The target is a DUF6293 domain-containing protein from a Micrarchaeota archaeon.

Target sequence: MEFLFRKEPAKVLLFLKGRDSAYLSEIARETGTTYVYVTNYISVLEKKGMVSVESEGKKKMVKLTEKGKDISAHVEEIRRRVE

Starting nanobody, numbered sequentially along the chain: QVQLQESGGGLVQPGGSLRLSCAASGDYKSLQDMGWYRQAPGHQRELVAVKDDDDKTYYTESVKGRFTISRDNARKMVYLQMNSLKPEDTAVYYCNATVEDDDDEDDDAETYWGQGTQVTVSS

Backbone model:
């Protein structure tokens, strides 16, 4: 759970919040994190049921699940209050 | 295509040190990420450390402060200095590298793996 509040994880979650979907390479590019870290982190989130990953040819599309949306909203609220 | 060759594994006592090396060769435009994963018997392969071409680094929590990743981009090398080794660090260590897809920037990076080098920390 603590890992969700670190800078890089939080950037990825907030980037995905309110979006339909994003490619793995797009996430790494737009959040300024390493590609390998993003793929590893997305894999962790998928195992926790927070994202779904769908392969589309040479691309992987990432979406927040309903659980992921709920958790991301709580992460955003906590960060806002602790600011 | 990228070929990755690891070296530097071996048997060491707890508290000891090892330095892993990985050389990249082959026909590719440029390496994006280089890093190290490890796999212990009965476990899934896990990310240990990664360093991108812009010097950003990440370490898995269990190795922070003990392991240091470094790169020599001119020689196409990545290194993992492993200090204060513990029996829990026993695994096959795999070098990993990614190459950006030059057709479409949204495409997944191509990922390459070495054959692995055994690290054994005797208890």
């Amino acid at each position: 759970m603590e890992f969700l509040f670190r800078k890089e994880p939080a950037k990825v979650l907030l980037f995905l919040k309110g979006r339909d979907s994003a490619y793995l390479s797009e996430i790494a590019r737009e959040t300024g994190t390493t590609y390998v870290y993003v793929t590893n982190y997305i894999s962790v989130l998928e195992k926790k049921g927070m994202v779904s990953v769908e392969s589309e040819g040479k691309k992987k599309m990432v979406k927040l699940t309903e659980k992921g949306k709920d958790i991301s909203a709580h992460v955003e609220e906590i960060r806002r209050r602790v600011e | 295509q990228v070929q990755l060759q690891e070296s530097g594994g071996g048997l060491v006592q707890p508290g000891g040190s090892l330095r892993l090396s990985c050389a990249a060769s082959g026909d590719y435009k440029s390496l994006q990420d280089m890093g190290w994963y490890r796999q212990a018997p009965g476990h899934q392969r896990e990310l240990v450390a990664v360093k991108d071409d812009d010097d950003k680094t990440y370490y898995t929590e269990s190795v922070k402060g003990r392991f240091t990743i470094s790169r020599d981009n001119a020689r196409k090398m990545v290194y993992l200095q492993m200090n204060s080794l513990k029996p829990e660090d026993t695994a096959v260590y795999y070098c990993n590298a990614t190459v950006e897809d030059d057709d479409d920037e949204d495409d997944d990076a191509e990922t390459y793996w070495g054959q692995g080098t055994q690290v054994t920390v005797s208890s």

Every structure and effect described here is a computed prediction, with no experiment to confirm it.

Q: The nanobody's CDR3 residue Asp106 forms a salt bridge with target Arg29 and rests against Tyr23 and Lys59, while its Ala109 meets target Tyr35 through packing and a backbone hydrogen bond. Is Asp106 to Ser with Ala109 to Ser an upgrade?

A: No, a large predicted downgrade, with no reliable binding pose. Losing the charge opposite Arg29 may matter, though either substitution could be responsible. The starting design remains the template.

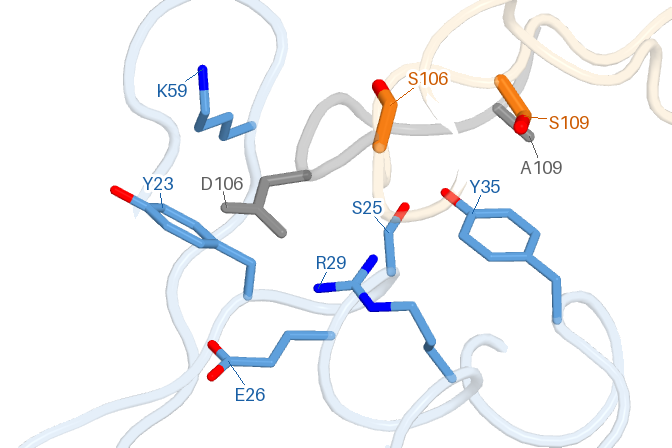
Asp106 to Ser and Ala109 to Ser, overlaid on the template's pose near target Arg29, Tyr35 and Lys59, with old side chains gray, new ones orange and target residues blue. Here and below, any dashes link polar atoms that lie close in one sampled model; some don't hold up in repeat predictions, and the text doesn't count them.

Q: Is Ala109 to Leu, on its own beside target Tyr35, favourable or unfavourable for binding?

A: Neither; it looks neutral in the prediction. Leucine keeps both contacts with Tyr35, so there seems to be room for it. Elsewhere, binder Asp102 gains a salt bridge to target Lys58 and binder Gln44 loses a hydrogen bond to target Lys47. The template stays.

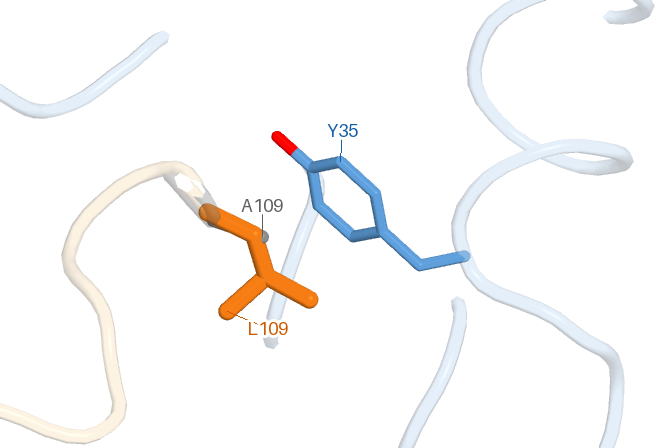
Ala109 to Leu beside target Tyr35.

Q: In CDR1, Asp33 hydrogen-bonds to the backbone of target Tyr35 and Val36. In CDR3, Asp101 pairs with target Lys58. Does the mutant with Asp33 to Tyr and Asp101 to Glu gain or lose affinity?

A: It loses a great deal of predicted affinity and cannot be placed with confidence. Glutamate preserves the charge, whereas tyrosine would struggle to mimic a compact carboxylate against the backbone. That makes position 33 the likelier culprit, without proving it.

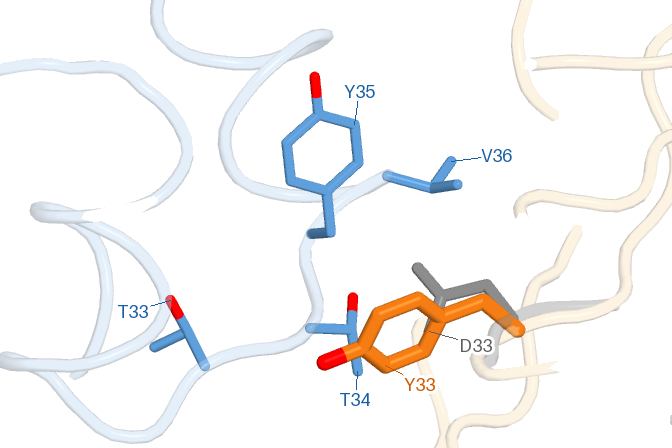
Asp33 to Tyr, overlaid on the template's pose near target Thr34, Tyr35 and Val36.

Q: CDR3's Asp103 has no steady partner. Its Asp107 bridges to target Lys59, leans on Lys58 and bonds through its backbone to Ser25. Is Asp103 to Gly with Asp107 to Arg an upgrade?

A: No, a steep computed downgrade that leaves the pose uncertain. Arginine brings positive charge toward two lysines, and glycine may loosen the loop.

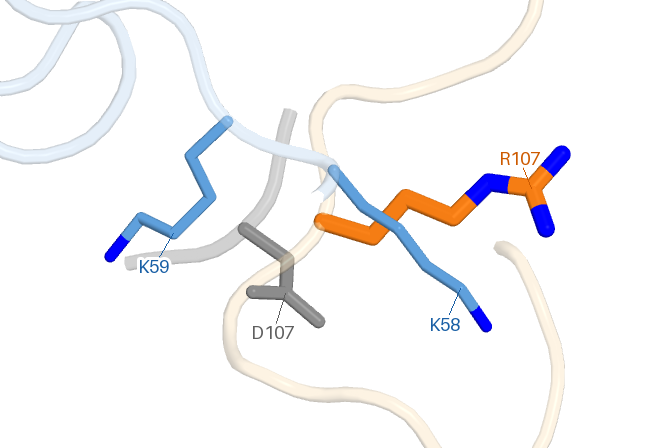
Asp107 to Arg near target Lys58 and Lys59.

Q: CDR2's Tyr58 lies against target Glu8, Thr34 and Tyr37. Is Tyr58 to Phe favourable or unfavourable alongside Asp33 to Gly and Asp106 to Trp, at the backbone-binding and Arg29-binding sites?

A: Strongly unfavourable in the prediction, with no trustworthy pose. Two interacting carboxylates disappear together, which could mask any effect of removing the tyrosine's hydroxyl.

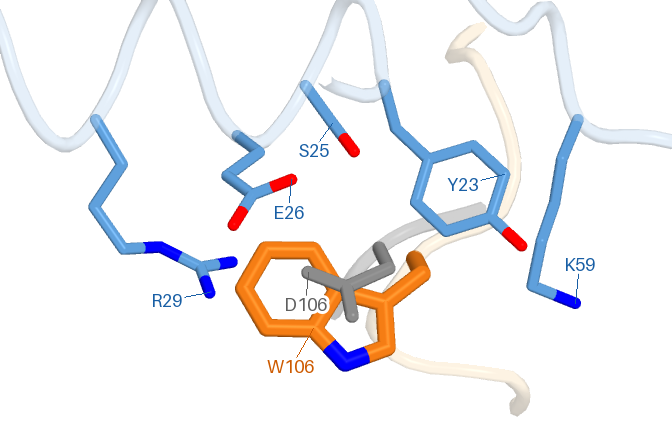
Asp106 to Trp near target Tyr23, Arg29 and Lys59.

Q: Thr98, at the base of CDR3, only grazes target Tyr35 and Val36. Does the Thr98 to His mutant gain or lose affinity?

A: It loses predicted affinity heavily, and no dependable pose emerges. Such light contacts do not explain the drop. On this template, the larger ring may be hard to accommodate.

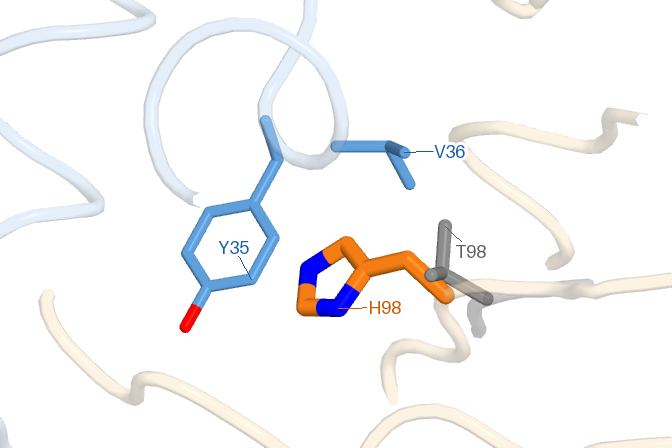
Thr98 to His near target Tyr35 and Val36.

Q: CDR3's Asp108 lies along target Lys58, Lys59 and Lys60. It pairs backbone to backbone with Lys58 and holds Lys60 by a salt bridge and a hydrogen bond to its backbone. Is Asp108 to Tyr an upgrade when combined with Asp107 to Ser, at the neighbouring Lys59 bridge?

A: No, a major predicted downgrade, without a convincing pose. Removing two negative charges probably leaves the loop poorly matched to this run of lysines.

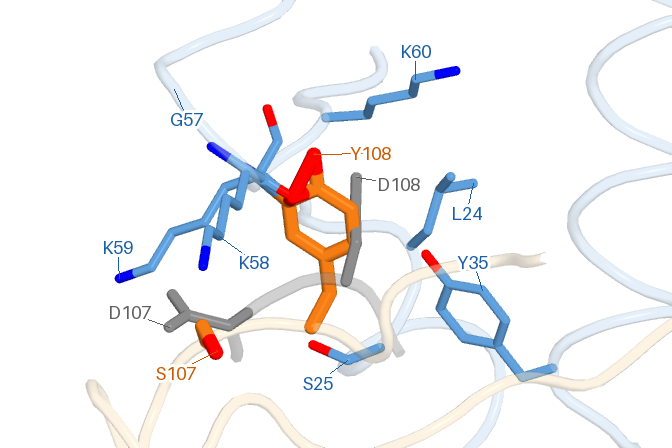
Asp107 to Ser and Asp108 to Tyr near target Ser25, Lys58, Lys59 and Lys60.

Q: Is Tyr58 to Arg, facing target Glu8, Thr34 and Tyr37, favourable or unfavourable together with Asp107 to Ser, facing target Lys59?

A: Very unfavourable, as computed, and the placement is unreliable. Arginine might in principle pair with Glu8, but the mutant gives up both an aromatic ring and a salt bridge. Their effects cannot be separated.

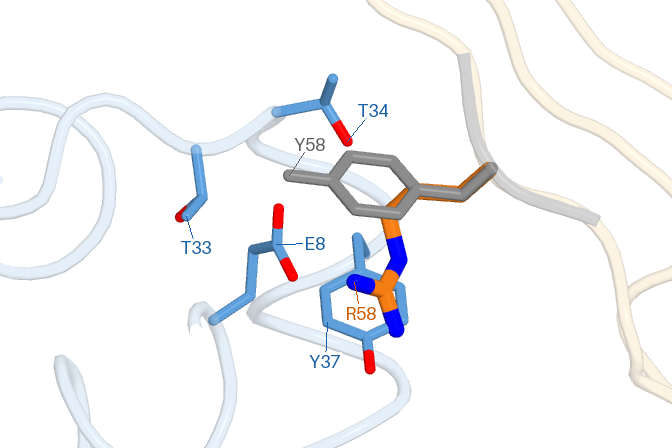
Tyr58 to Arg, overlaid on the template's pose near target Glu8, Thr34 and Tyr37.

Q: Asp106 to Gly changes the partner of target Arg29, and Ala109 to Ile changes the neighbour of target Tyr35. Does this mutant gain or lose affinity?

A: Predicted affinity falls sharply, with no clear pose. Since leucine is tolerated at 109, suspicion falls on the missing aspartate, although isoleucine branches closer to the backbone and may fit differently.

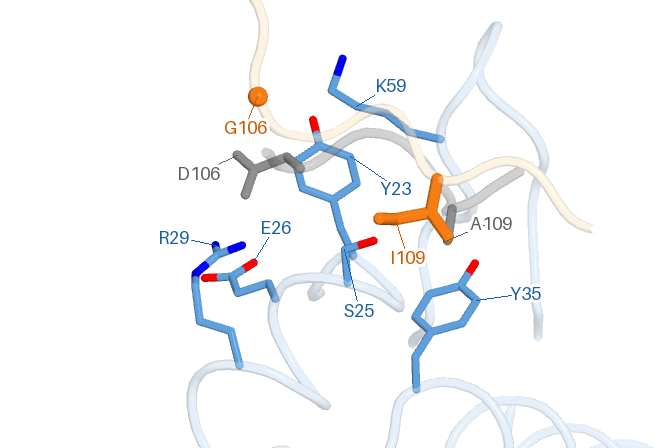
Asp106 to Gly and Ala109 to Ile, overlaid on the template's pose near target Arg29, Tyr35 and Lys59.

Q: Asp33 holds the target backbone at Tyr35 and Val36, Tyr58 covers the patch around target Thr34, and Asp108 engages the lysines. Is combining Asp33 to Phe, Tyr58 to Asn and Asp108 to Leu an upgrade?

A: No, a severe predicted downgrade, with the pose in doubt. Neither phenylalanine nor leucine can supply an aspartate's side-chain hydrogen bonds, but three simultaneous substitutions prevent assigning blame.

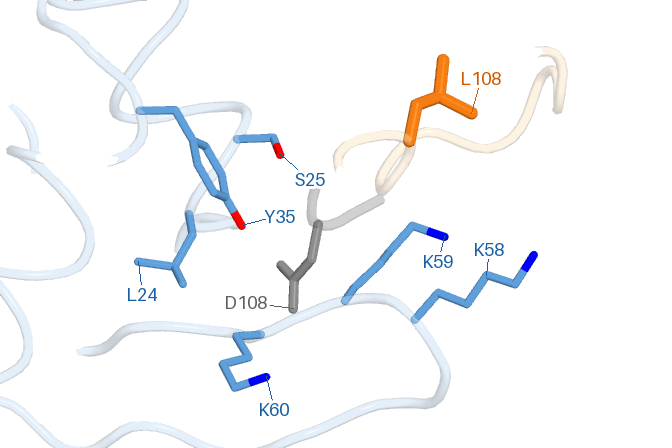
Asp108 to Leu, overlaid on the template's pose near target Lys58, Lys59 and Lys60.

Q: Is Asp108 to Ser alone, at the salt bridge with target Lys60, favourable or unfavourable?

A: Strongly unfavourable in the model, which finds no secure pose. Even a small polar replacement fails, suggesting that the carboxylate itself matters. That fits the tyrosine and leucine mutants too. The template is still the starting design.

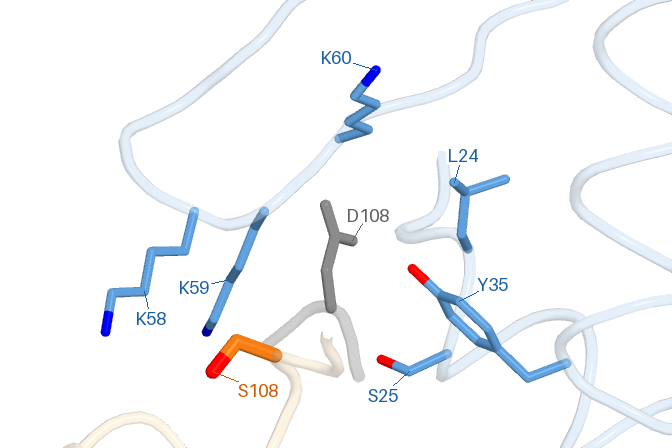
Asp108 to Ser near target Lys58, Lys59 and Lys60.

Q: CDR2's Asp52 sits against target Thr34, and Ala109 against target Tyr35. Does the mutant with Asp52 to Asn and Ala109 to Leu gain or lose affinity?

A: It gains predicted affinity and becomes the template. Both positions keep their contacts. Binder Asp33 now touches target Tyr35, binder Tyr37 hydrogen-bonds to target Asn40, and Asp102 replaces Asp101 as partner to target Lys58. Binder Gln44 loses its hydrogen bond.

Leu109 alone looks neutral, so the gain probably comes from Asn52 or the pairing. An amide may suit the uncharged threonine better than a carboxylate does.

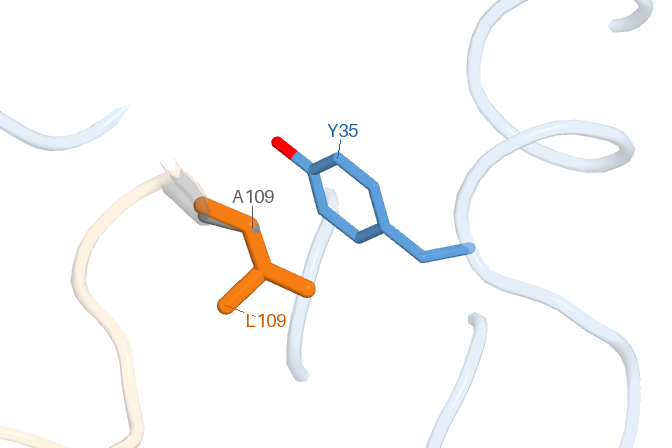
Ala109 to Leu next to target Tyr35.

Q: In CDR2, Asp54 has no steady contact and Lys56 skims target Gly32 and Thr34. CDR3's Glu105 bridges to target Arg29 and bonds through its backbone to Ser25 and Arg29. Are Asp54 to Arg, Lys56 to Arg and Glu105 to Pro together an upgrade?

A: Yes, a predicted upgrade, and all three enter the template. Arg54 and Asn52 hydrogen-bond to the backbone of target Arg29 and Gly32, respectively. Pro105 gives up the salt bridge but keeps both backbone bonds, perhaps while stiffening the loop. These features apparently outweigh Arg56 approaching the like-charged target Lys11 and binder Tyr37 losing its contacts. No single substitution can claim the credit.

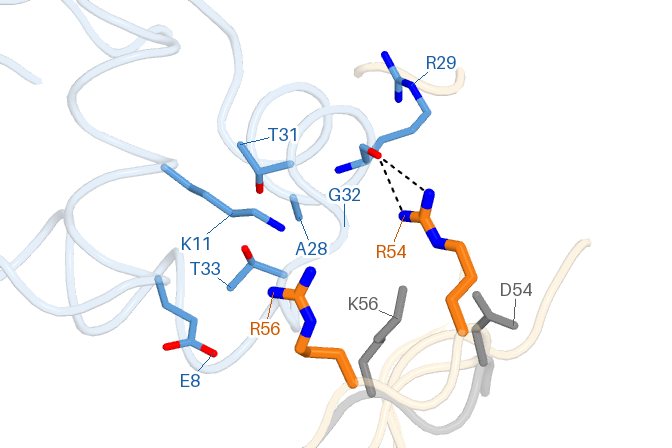
Asp54 to Arg and Lys56 to Arg near target Glu8, Lys11, Arg29 and Gly32.

Q: CDR2's Lys51 brushes target Thr34, Pro105 bonds to target Ser25 and Arg29, and Leu109 holds target Tyr35. Is Lys51 to Ser with Pro105 to Tyr and Leu109 to Tyr favourable or unfavourable?

A: Markedly unfavourable by prediction, so the template stands. Ser51 remains peripheral, Tyr105 only glances off target Tyr23 and Lys59, and Tyr109 rests against Ser25 and Tyr35. Both tyrosines lack their predecessors' backbone hydrogen bonds, suggesting that the bulky rings displace the loop.

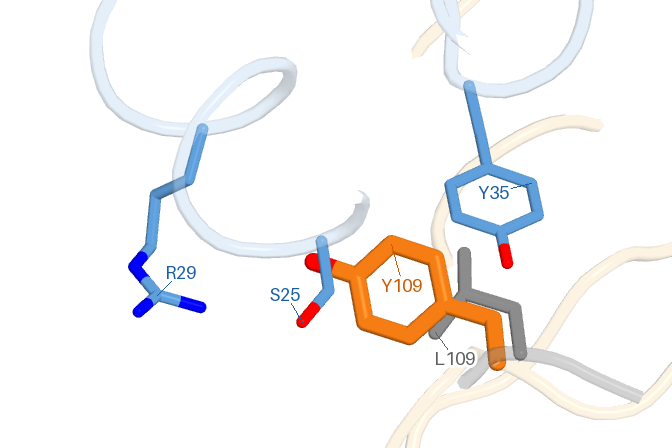
Leu109 to Tyr near target Ser25, Arg29 and Tyr35.

Q: Asp106 bridges to target Arg29 while lying near the like-charged Glu26, and Asp107 bridges to target Lys59. Does the mutant with Asp106 to Glu and Asp107 to Leu gain or lose affinity?

A: It loses predicted affinity and is set aside. Glu106 pairs with Lys59 instead of Arg29, while Leu107 lies against Lys58 and Lys59 and keeps the backbone bond to Ser25. One salt bridge replaces two at these positions, which may explain the decline.

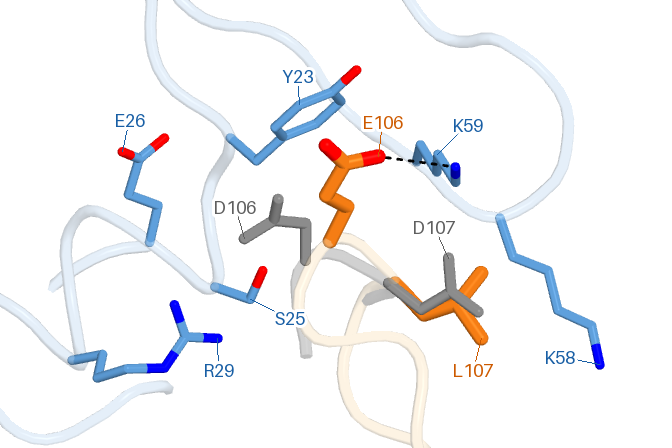
Asp106 to Glu and Asp107 to Leu near target Ser25, Arg29, Lys58 and Lys59.

Q: Thr98 still makes only faint contact with target Tyr35 and Val36. Is Thr98 to His an upgrade on the present template?

A: Yes, a predicted upgrade, and it is carried forward. Histidine settles against both residues, plausibly filling space that threonine leaves open. The same substitution fares far worse on the starting design, so its value appears to depend on the intervening changes, though the contacts do not reveal which.

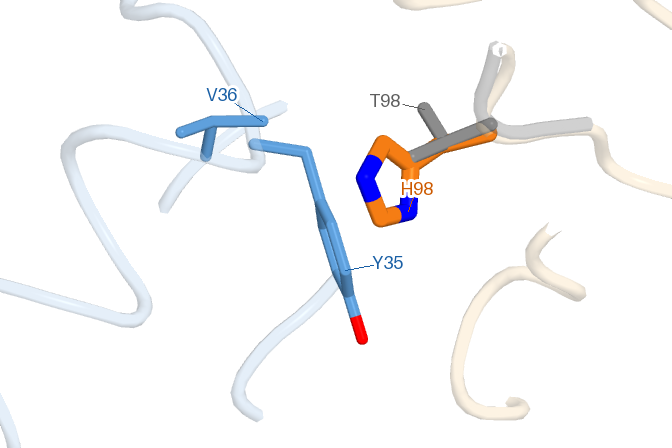
Thr98 to His beside target Tyr35 and Val36.

Q: Binder Tyr58 now rests only against target Tyr37, and CDR3's Glu100 has no steady partner. Is Tyr58 to His with Glu100 to Leu favourable or unfavourable?

A: Favourable, as modelled, and both join the template. His58 hydrogen-bonds to target Glu8 and Thr34 and nestles against them and Tyr37. Binder Asn52 adds a bond to the backbone of target Thr33. A compact ring with two polar nitrogens seems well suited here, although Leu100, still without steady contact, could contribute indirectly.

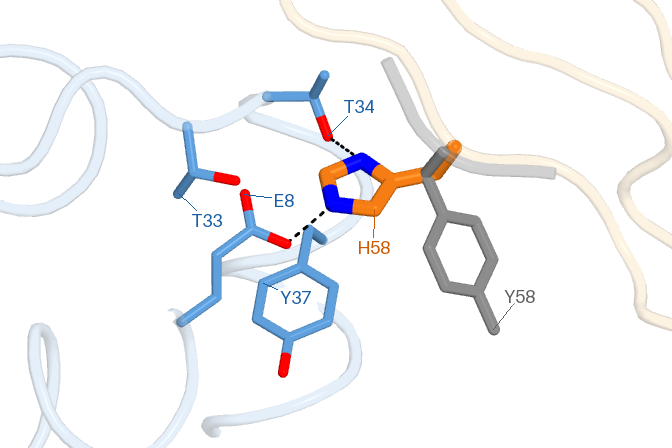
Tyr58 to His among target Glu8, Thr33, Thr34 and Tyr37.

Q: Pro105 bonds through its backbone to target Arg29. Does the Pro105 to Gly mutant gain or lose affinity?

A: It loses much of its predicted affinity and is dropped. Gly105 bonds to target Lys59 instead, and binder Asp102 and Asp104 lose their salt bridges to target Lys58 and Lys59. Glycine's flexibility probably lets the loop rearrange. As with tyrosine here, the decline accompanies loss of the backbone bond to Arg29.

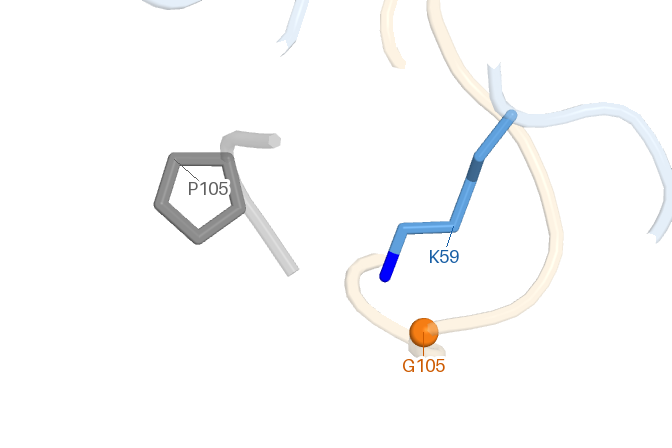
Pro105 to Gly near target Lys59, with the template overlaid on the mutant's pose.

The best design carries Asp52 to Asn, Asp54 to Arg, Lys56 to Arg, Tyr58 to His, Thr98 to His, Glu100 to Leu, Glu105 to Pro and Ala109 to Leu. It has a confidently modelled interface and is predicted to bind far better than the start.

Final sequence: QVQLQESGGGLVQPGGSLRLSCAASGDYKSLQDMGWYRQAPGHQRELVAVKNDRDRTHYTESVKGRFTISRDNARKMVYLQMNSLKPEDTAVYYCNAHVLDDDDPDDDLETYWGQGTQVTVSS

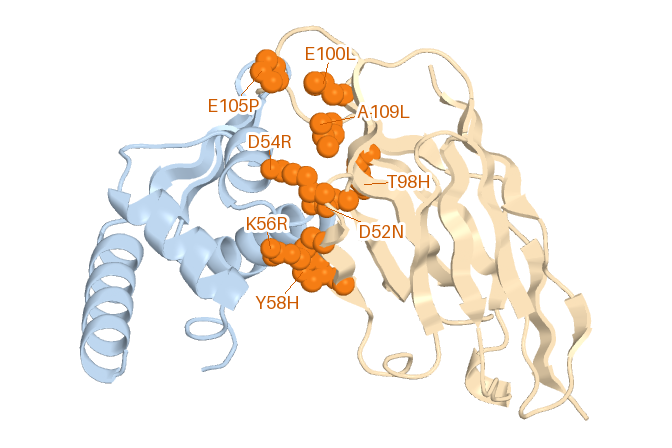
The final complex, with the target pale blue, the binder pale orange and side chains that differ from the start as orange spheres.

The predictions favour an acidic CDR3 facing the target's Arg29, Lys58, Lys59 and Lys60. Binder Asp108 has the clearest support, with Asp106 and Asp107 beside it and Asp102 and Asp104 adding salt bridges. Proline at 105 suits the loop's backbone bond to Arg29. Around target Tyr35, the models favour Asp33 bonding to the backbone, alanine or leucine at 109, and histidine at 98 in the later template.

CDR2 appears to want hydrogen-bond donors: Asn52 and Arg54 for the target backbone at Arg29, Gly32 and Thr33, and His58 for Glu8 and Thr34. Arg56 also pairs with Glu8 in the final model. The predictions discourage stripping or reversing the charges at 106 to 108 and putting glycine at 105. Mutants that replace Asp33, or put tyrosines at 105 and 109, also fare poorly, though those substitutions appear only in combinations.